# Editing a nanobody against a Bacteroidales acetyltransferase domain

The target is a maltose/galactoside acetyltransferase domain-containing protein from Bacteroidales.

Target sequence: MERKQMINELIIFSMRIKSYLFRHLNKLKFILLGVKLGKKPLIYNKVYLKVGRNSSIIIGDNFVFTSGNAVNPLCRNLYGCIATMPNARIQIGNNVGLSSTCIWAYKSIIIGNHVLIGGDVMLIDSDAHSLNSWDRRNSERDRENRKSEGIVIGNDVLIGTKSIILKGVHIGDRVIVGAGSVVTQDVENDCIVAGNPAKVIRKI

Starting nanobody, numbered sequentially: QVQLQESGGGLVQAGGSLRLSCAASGSISKKSPWGWYRQAPGKQREFVAISLGQGSLLAGSVKGRFTISRDNAKNTVYLQMNSLEPEDTAVYYCNVETKKDDYWGQGTQVTVSA

Backbone model:
């Protein structure tokens, strides 16, 4: 009769309780680790947070971060991650939505206002290792010779699921990055880009 | 090594306007994020505005009142502050992020009286 509807309602209720608990615990965790949060953050489920020594993470108002398979389907079973290496900066504007996003700043990652980032997107502003194979045999030389260059994402940007934004890339305003893209070069305002490497498909 | 010098601060009544300038001692890449932070007494430094390679980013508290602009030929970034409120009282710091390093100015005091 209505058993399936009652079971569905119980499942929804359980999810709301879990969501309430995580949102408050996440807000506290972010603040305790030194992240500057704006008003009304909603950080769902488990999110990994690593704040490097002498680094800064600043997030504006109305931040939404969905993570894992409980909140939206594109999160799947992946937890979101925000991490800074020592002396790095992450700065996120207002009305930004993330979905199981990995943001790993070696130097600087700046995200504007009204940016939506689909599930399983990676932002990494470093090669993480030297491109020289001899350097990689020595931990100190590898670390010293890796290249890092800041990422900038403008306002009103949409980044499709499973995209990768690489070091030094500046994405302009009102850009759409197609799902599964690898962005290796700057993108001018008002474009749609896609592919690996991502190229302009059309202007908006 | 880049040196930044702010100017244009001062005392102004609520509702007034000020224009801050920040001049750099050397050429700054068009792509370098270059902008303004502020720190009120007893508070942590907060983001105000950044001129990005394309476009700009403004803190929610100043959107619609402040405008950032950049003159690459003069190696200068400007912050036009309109409709000033007492809550805008702070030391305003210029910041530029180059490929190699972060640089900060000495700061300029802005005081907004009721």
């Amino acid at each position: 009769m209505e058993r399936k509807q009652m079971i569905n309602e119980l499942i929804i209720f359980s999810m709301r309780i879990k969501s309430y608990l995580f949102r408050h615990l996440n807000k506290l965790k972010f603040i305790l680790l030194g992240v500057k949060l704006g008003k009304k953050p909603l950080i769902y489920n488990k999110v990994y947070l690593k704040v490097g020594r002498n680094s800064s993470i600043i997030i504006g108002d109305n931040f939404v971060f969905t993570s894992g398979n409980a909140v939206n389907p594109l999160c799947r079973n992946l937890y979101g991650c925000i991490a800074t290496m020592p002396n790095a900066r992450i700065q996120i504007g207002n009305n930004v939505g993330l979905s199981s996003t990995c943001i790993w700043a070696y130097k600087s990652i700046i995200i504007g206002n009204h940016v939506l980032i689909g599930g399983d997107v990676m932002l990494i502003d470093s090669d993480a290792h030297s491109l020289n194979s001899w350097d990689r045999r020595n931990s100190e030389r590898d670390r010293e010779n890796r290249k890092s260059e800041g990422i900038v994402i403008g306002n009103d940007v949409l980044i499709g699921t499973k995209s990768i934004i690489l070091k030094g890339v500046h994405i302009g305003d009102r850009v759409i990055v197609g799902a599964g893209s690898v962005v290796t070069q700057d993108v001018e305002n008002d474009c749609i880009v896609a592919g690996n490497p991502a190229k302009v498909i059309r202007k908006i | 090594q880049v040196q930044l010098q702010e100017s244009g601060g001062g005392l102004v009544q609520a509702g007034g306007s000020l224009r801050l300038s920040c001049a750099a001692s050397g050429s700054i890449s068009k792509k370098s994020p270059w902008g303004w932070y502020r720190q009120a007494p007893g508070k942590q430094r907060e983001f105000v505005a950044i001129s990005l390679g394309q476009g700009s980013l403004l803190a929610g508290s100043v959107k619609g009142r402040f405008t950032i602009s950049r003159d690459n030929a003069k190696n200068t970034v400007y912050l036009q502050m309109n409709s000033l409120e007492p809550e805008d009282t702070a030391v305003y710091y210029c910041n530029v992020e180059t490929k190699k390093d972060d640089y900060w100015g000495q700061g300029t005091q802005v005081t907004v009286s009721a």

All structures and binding outcomes here are computed predictions, not measurements.

## Round 1: G53N

G53N, in the binder's CDR2, is expected to reduce affinity relative to the parent sequence, the best design so far. The glycine has no stable target contact, and asparagine only grazes target H170. This loop may need glycine's small size or backbone freedom.

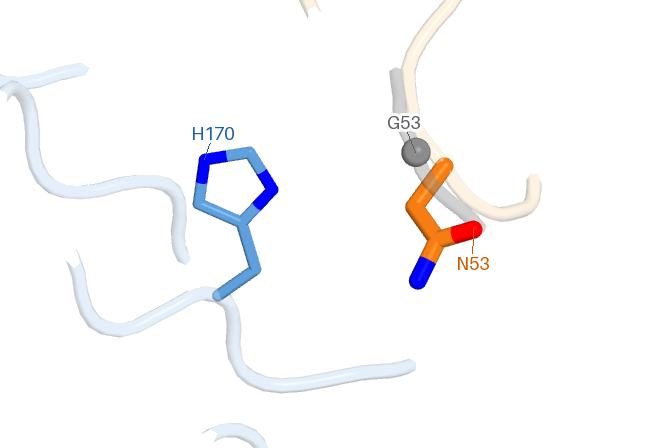
G53N beside target H170, with the old side chain gray, the new one orange and target residues blue. These views use one predicted model apiece and draw its polar contacts as dashes; only those that persist from model to model count as bonds in the text.

## Round 2: K100Q

With K100Q in CDR3, predicted binding is unchanged, and the parent sequence stays. Both side chains only brush target K107, suggesting that the charge here matters little. Binder E97 gains a salt bridge to that lysine without evident benefit.

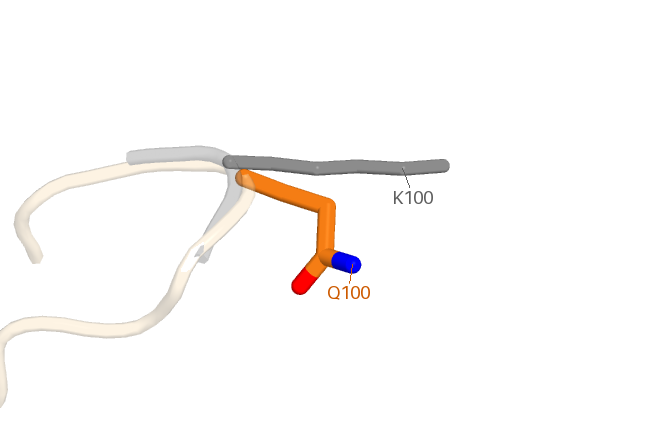
K100Q, with the old binder overlaid on the new pose and no target residue close enough to draw.

## Round 3: K31V and L57V

Predicted affinity decreases with K31V in CDR1 and L57V in CDR2. Binder V31 still packs against target H170 but cannot keep lysine's salt bridge to D186, while binder position 57 moves from target G112 to G93. The pose shifts, and CDR3 loses backbone hydrogen bonds to target K107. New salt bridges elsewhere apparently do not compensate, though neither edit can be blamed individually.

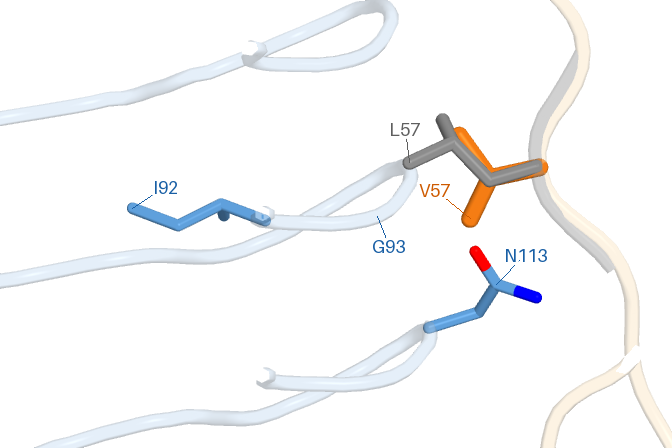
L57V near target I92, G93 and N113, with the old binder overlaid on the new pose.

## Round 4: L57I and K100S

Together, L57I and K100S are predicted to be harmless but bring no gain, so neither is kept. Isoleucine rests on target G112 as leucine does, and serine remains at the fringe of target K107. The similar contacts fit the similar outcome.

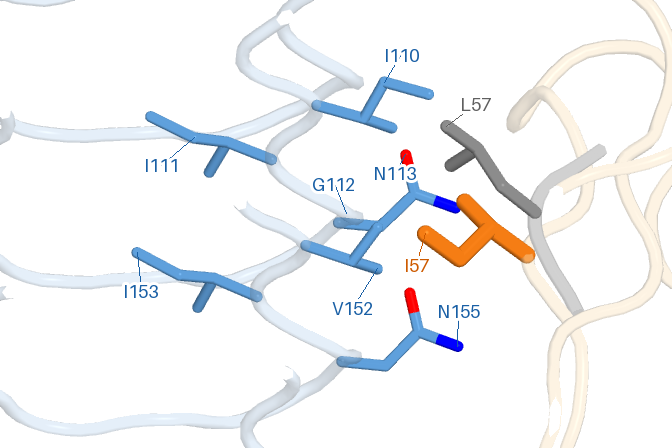
L57I among target I110, G112, N113 and V152.

## Round 5: L52V

L52V in CDR2 is expected to enhance affinity greatly, and it enters the parent sequence. Leucine packs against target I110 and V152, whereas valine instead makes a backbone hydrogen bond to target N155. Binder Q54 gains hydrogen bonds to target D173 and R174, and binder K31 switches its salt bridge from D186 to E188.

The shorter side chain probably lets CDR2 settle against the target's loops, outweighing some lost CDR3 contacts with target K107.

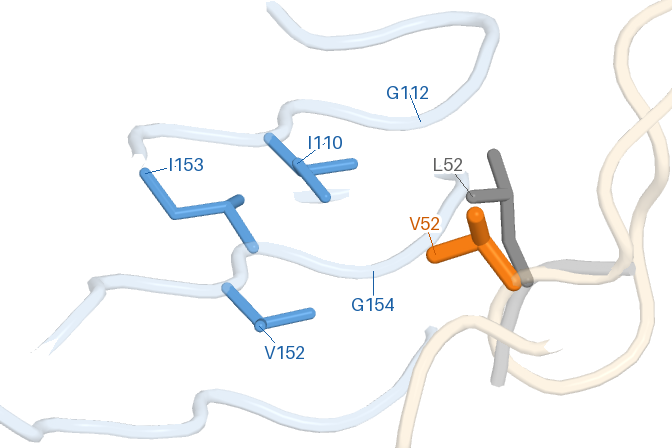
L52V near target I110, G112 and V152, with the old binder overlaid on the new pose.

## Round 6: I50E

The predicted effect of I50E in CDR2 is strongly negative. Isoleucine lightly touches target Q91 and I110, but glutamate finds no lasting partner, and the binder adopts a different pose. Burying a charge beside the nonpolar I110 would be costly, which may explain the move.

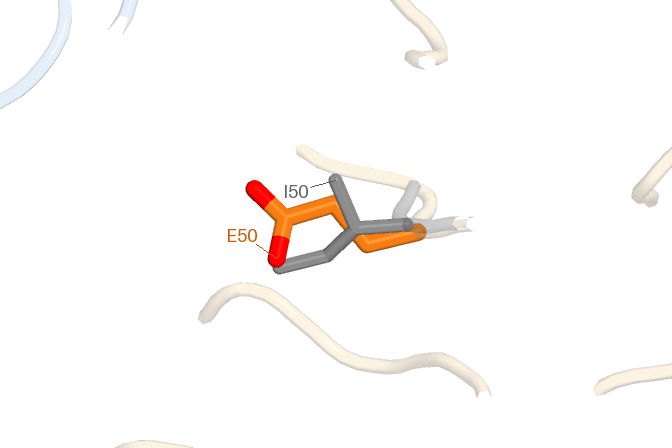
I50E, with the old binder overlaid on the new pose and no target residue close enough to draw.

## Round 7: S32R

S32R in CDR1 is predicted to be very harmful. Serine only skims target H170, while arginine packs against it and forms a hydrogen bond. However, binder K31 loses its own packing on H170, and binder N95 and K99 lose hydrogen bonds to target R89 and G168. The bulky newcomer seems to disturb more than it adds.

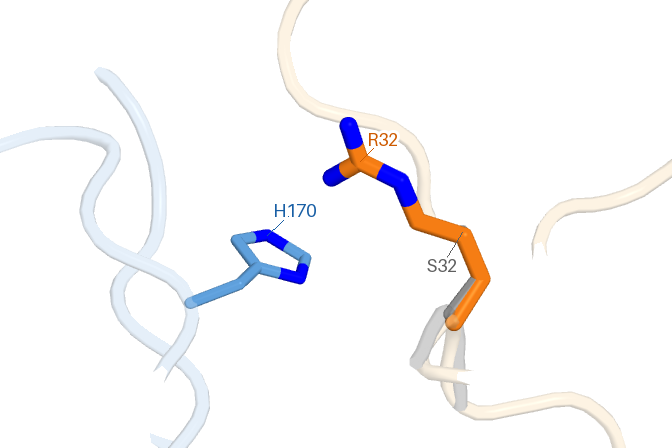
S32R beside target H170.

## Round 8: S32R and S56R

When S32R is paired with S56R in CDR2, predicted binding is reduced. Binder R32 now forms a salt bridge with target E149, and R56 gives up serine's backbone hydrogen bond to target N113 for glancing contact with N155 and D173. The pose shifts, taking binder K31 off target H170 and E188, and binder P33 off I110. Both designs containing R32 displace K31, a plausible shared weakness.

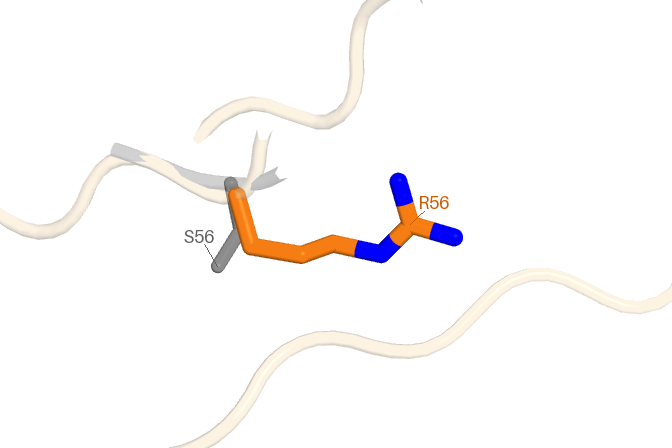
S56R, with the old binder overlaid on the new pose and no target residue close enough to draw.

## Round 9: G53S

Predicted affinity decreases sharply with G53S. In the parent sequence, glycine lies lightly against target N155 and D173, while serine ends up grazing H170 in a shifted pose. Binder V52 loses its backbone hydrogen bond to N155, and binder K31 trades target E188 for D186. Together with G53N, this suggests that even a small side chain upsets the loop.

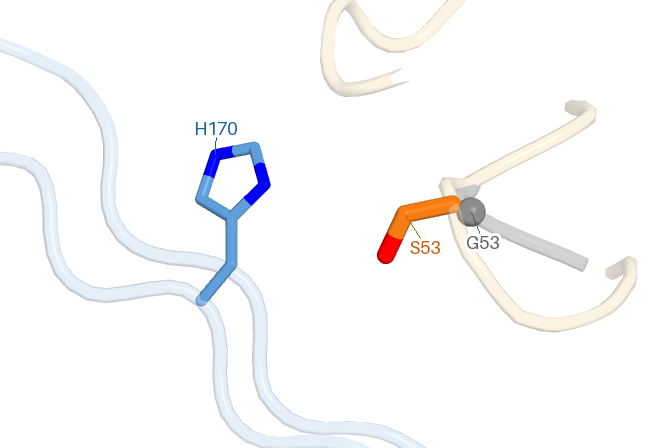
G53S near target H170, with the old binder overlaid on the new pose.

## Round 10: V52K and K100R

V52K with K100R is expected to reduce affinity severely. In a different pose, binder K52 abandons the backbone bond to target N155 and reaches G168, H170 and D186, forming a salt bridge with the last. Binder R100 has no persistent contact. Earlier edits at position 100 appear tolerated, so the long, charged K52 is the likelier cause, although the pair does not isolate it.

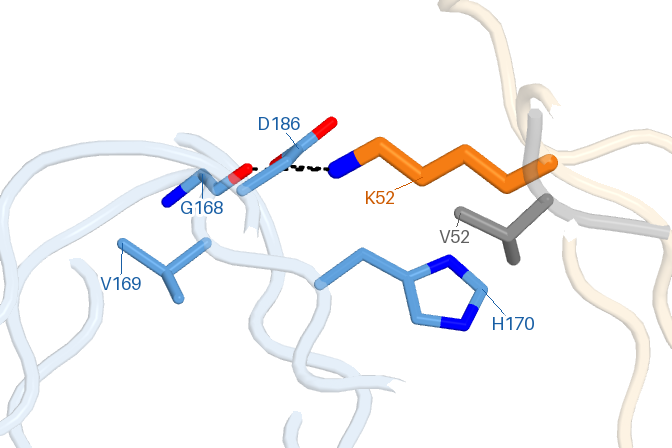
V52K near target G168, H170 and D186, with the old binder overlaid on the new pose.

## Round 11: Q54E

Q54E in CDR2 is predicted to be helpful and joins L52V in the parent sequence. Glutamine's hydrogen bond to target R174 becomes a salt bridge, and the backbone hydrogen bond to target D173 survives. Glutamate also packs against D173, bringing like charges close, but attraction to the arginine appears to outweigh that repulsion.

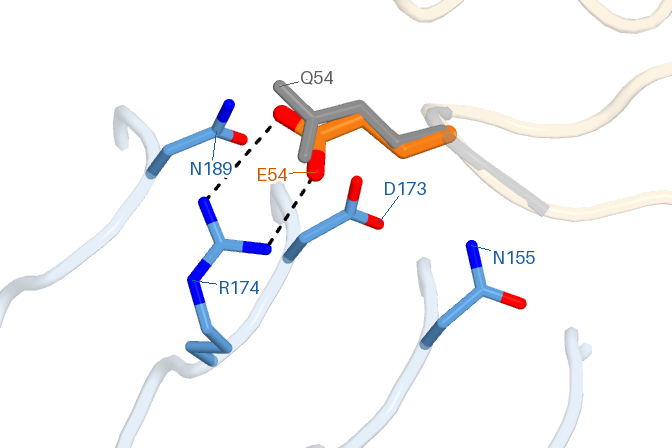
Q54E among target N155, D173, R174 and N189.

## Round 12: S56A

S56A leaves predicted binding unchanged and is not carried forward. Alanine keeps the hydrogen bond to target N113 because it runs through the binder's backbone, so serine's hydroxyl seems dispensable.

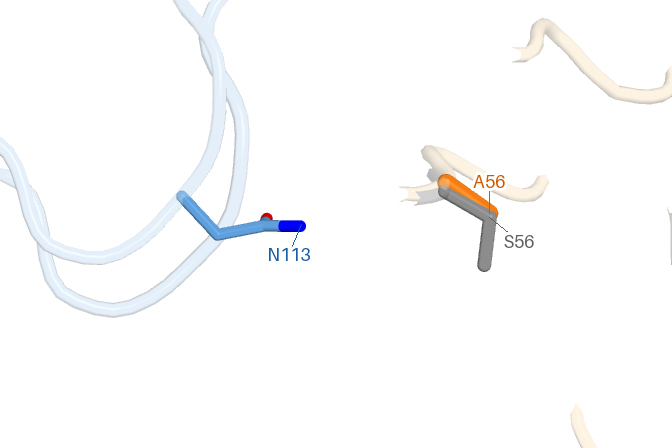
S56A beside target N113.

## Round 13: V52F

For V52F, the predicted effect is strongly negative. The ring packs against target I110, I111 and G112, but valine's backbone hydrogen bond to N155 disappears, and binder L57 comes off target Q91. Leucine, lysine and phenylalanine at binder position 52 all lack that bond in their designs, suggesting that a compact fit matters more than added hydrophobic surface.

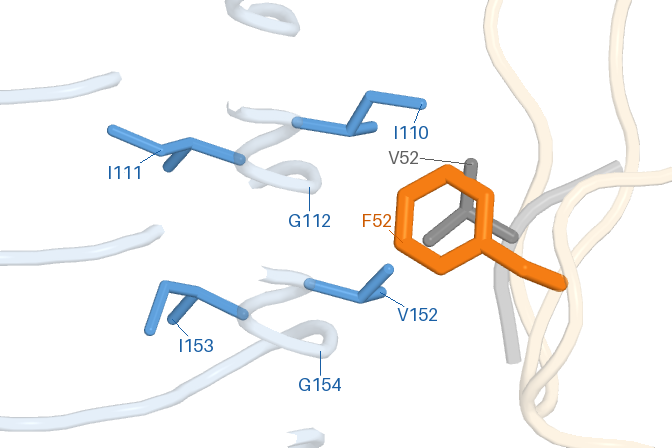
V52F against target I110, I111 and G112.

## Round 14: E97H

E97H in CDR3 is predicted to be harmless, with no gain to carry forward. Histidine loses glutamate's salt bridge to target R89, keeps the hydrogen bond to S108, and packs on S108 and I110. Binder I50 also gains packing on target Q91. Either the new contacts compensate or the salt bridge contributes little.

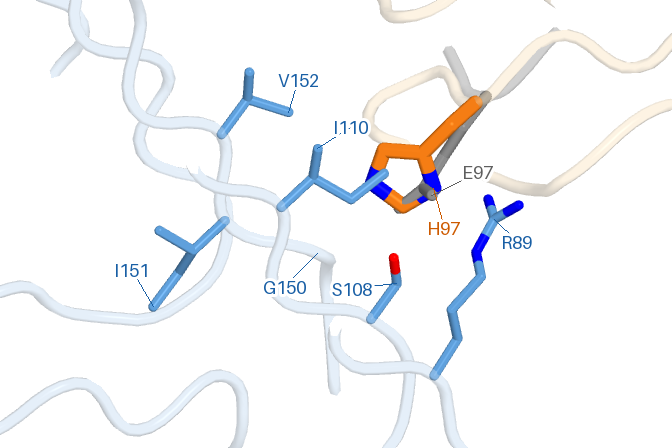
E97H near target R89, S108 and I110.

## Round 15: E97D

Predicted binding is also unchanged with E97D, so the parent sequence stands. The shorter acid keeps both the salt bridge to target R89 and the hydrogen bond to S108, and packs against R89 and I110. This position seems to accept different lengths as well as different charges.

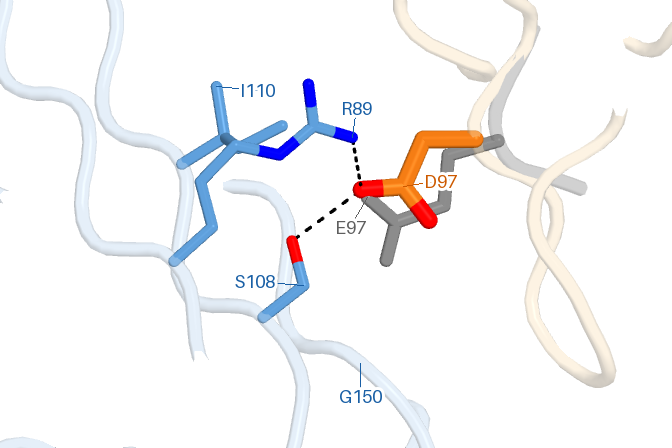
E97D near target R89, S108 and I110.

## Round 16: W34M and E97A

With W34M in CDR1 and E97A, predicted binding is improved, and both edits are kept. Neither tryptophan nor methionine at binder position 34 has a stable target contact. Alanine gives up the bonds to target R89 and S108, making only faint contact with R89 and I110.

Meanwhile, binder I50 gains packing on target Q91 and I110, and binder V52 on I110, while binder K31 leaves target G172. Smaller side chains may let these surfaces close together, but neither edit can be credited alone.

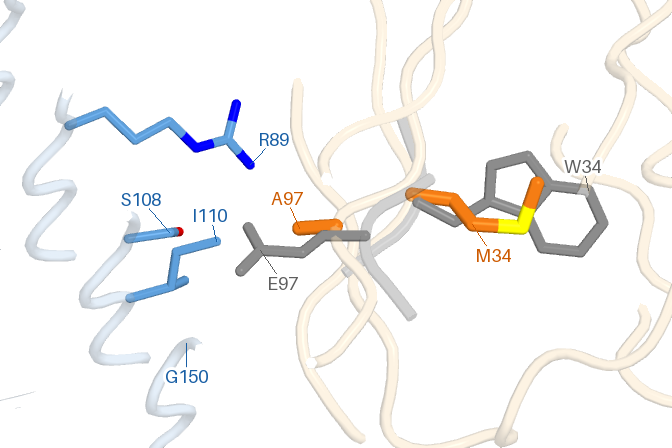
E97A and W34M, with target R89, S108, I110 and G150 drawn.

## The best design

The best design carries W34M, L52V, Q54E and E97A. Its predicted affinity is far higher than that of the starting nanobody, and its interface is modelled with confidence.

Final sequence: QVQLQESGGGLVQAGGSLRLSCAASGSISKKSPMGWYRQAPGKQREFVAISVGEGSLLAGSVKGRFTISRDNAKNTVYLQMNSLEPEDTAVYYCNVATKKDDYWGQGTQVTVSA

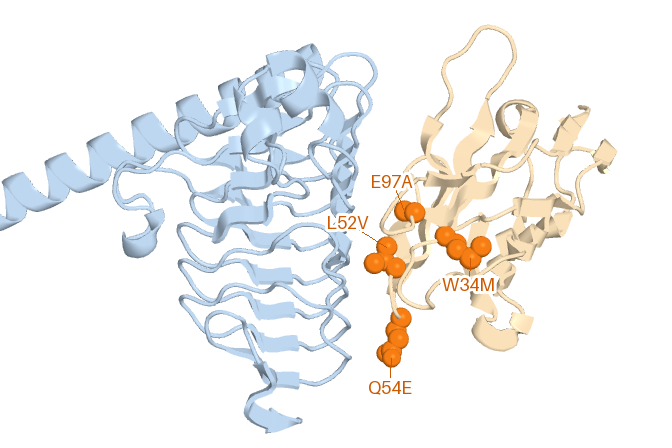
The final complex, with the target pale blue, the binder pale orange and side chains that differ from the start shown as orange spheres.

## What this target wants

The predictions favor modest nonpolar side chains over the target's strands: binder P33, I50 and V52 cover target I110, and binder F47 packs on I58 and Q91. In CDR2, they favor compact valine at 52, glycine at 53 and an acid at 54 facing target R174. Serine or alanine at binder position 56 preserves the backbone bond to target N113.

Polar partners surround this patch in the final model. Binder Y37, N95 and D102 engage target R89, and binder D101 pairs with K107. Binder K31, K63 and K99 meet target E188, D61 and D186, respectively. Most of these positions are never edited, so their importance is inferred from contacts. Binder position 97 needs no acid, and position 100 accepts glutamine or serine.

The predictions disfavor an acid at binder position 50, arginine at 32, bulk at 52 and either side chain tried at 53. A new contact is expected to help little if making it pulls the neighboring residues off the target.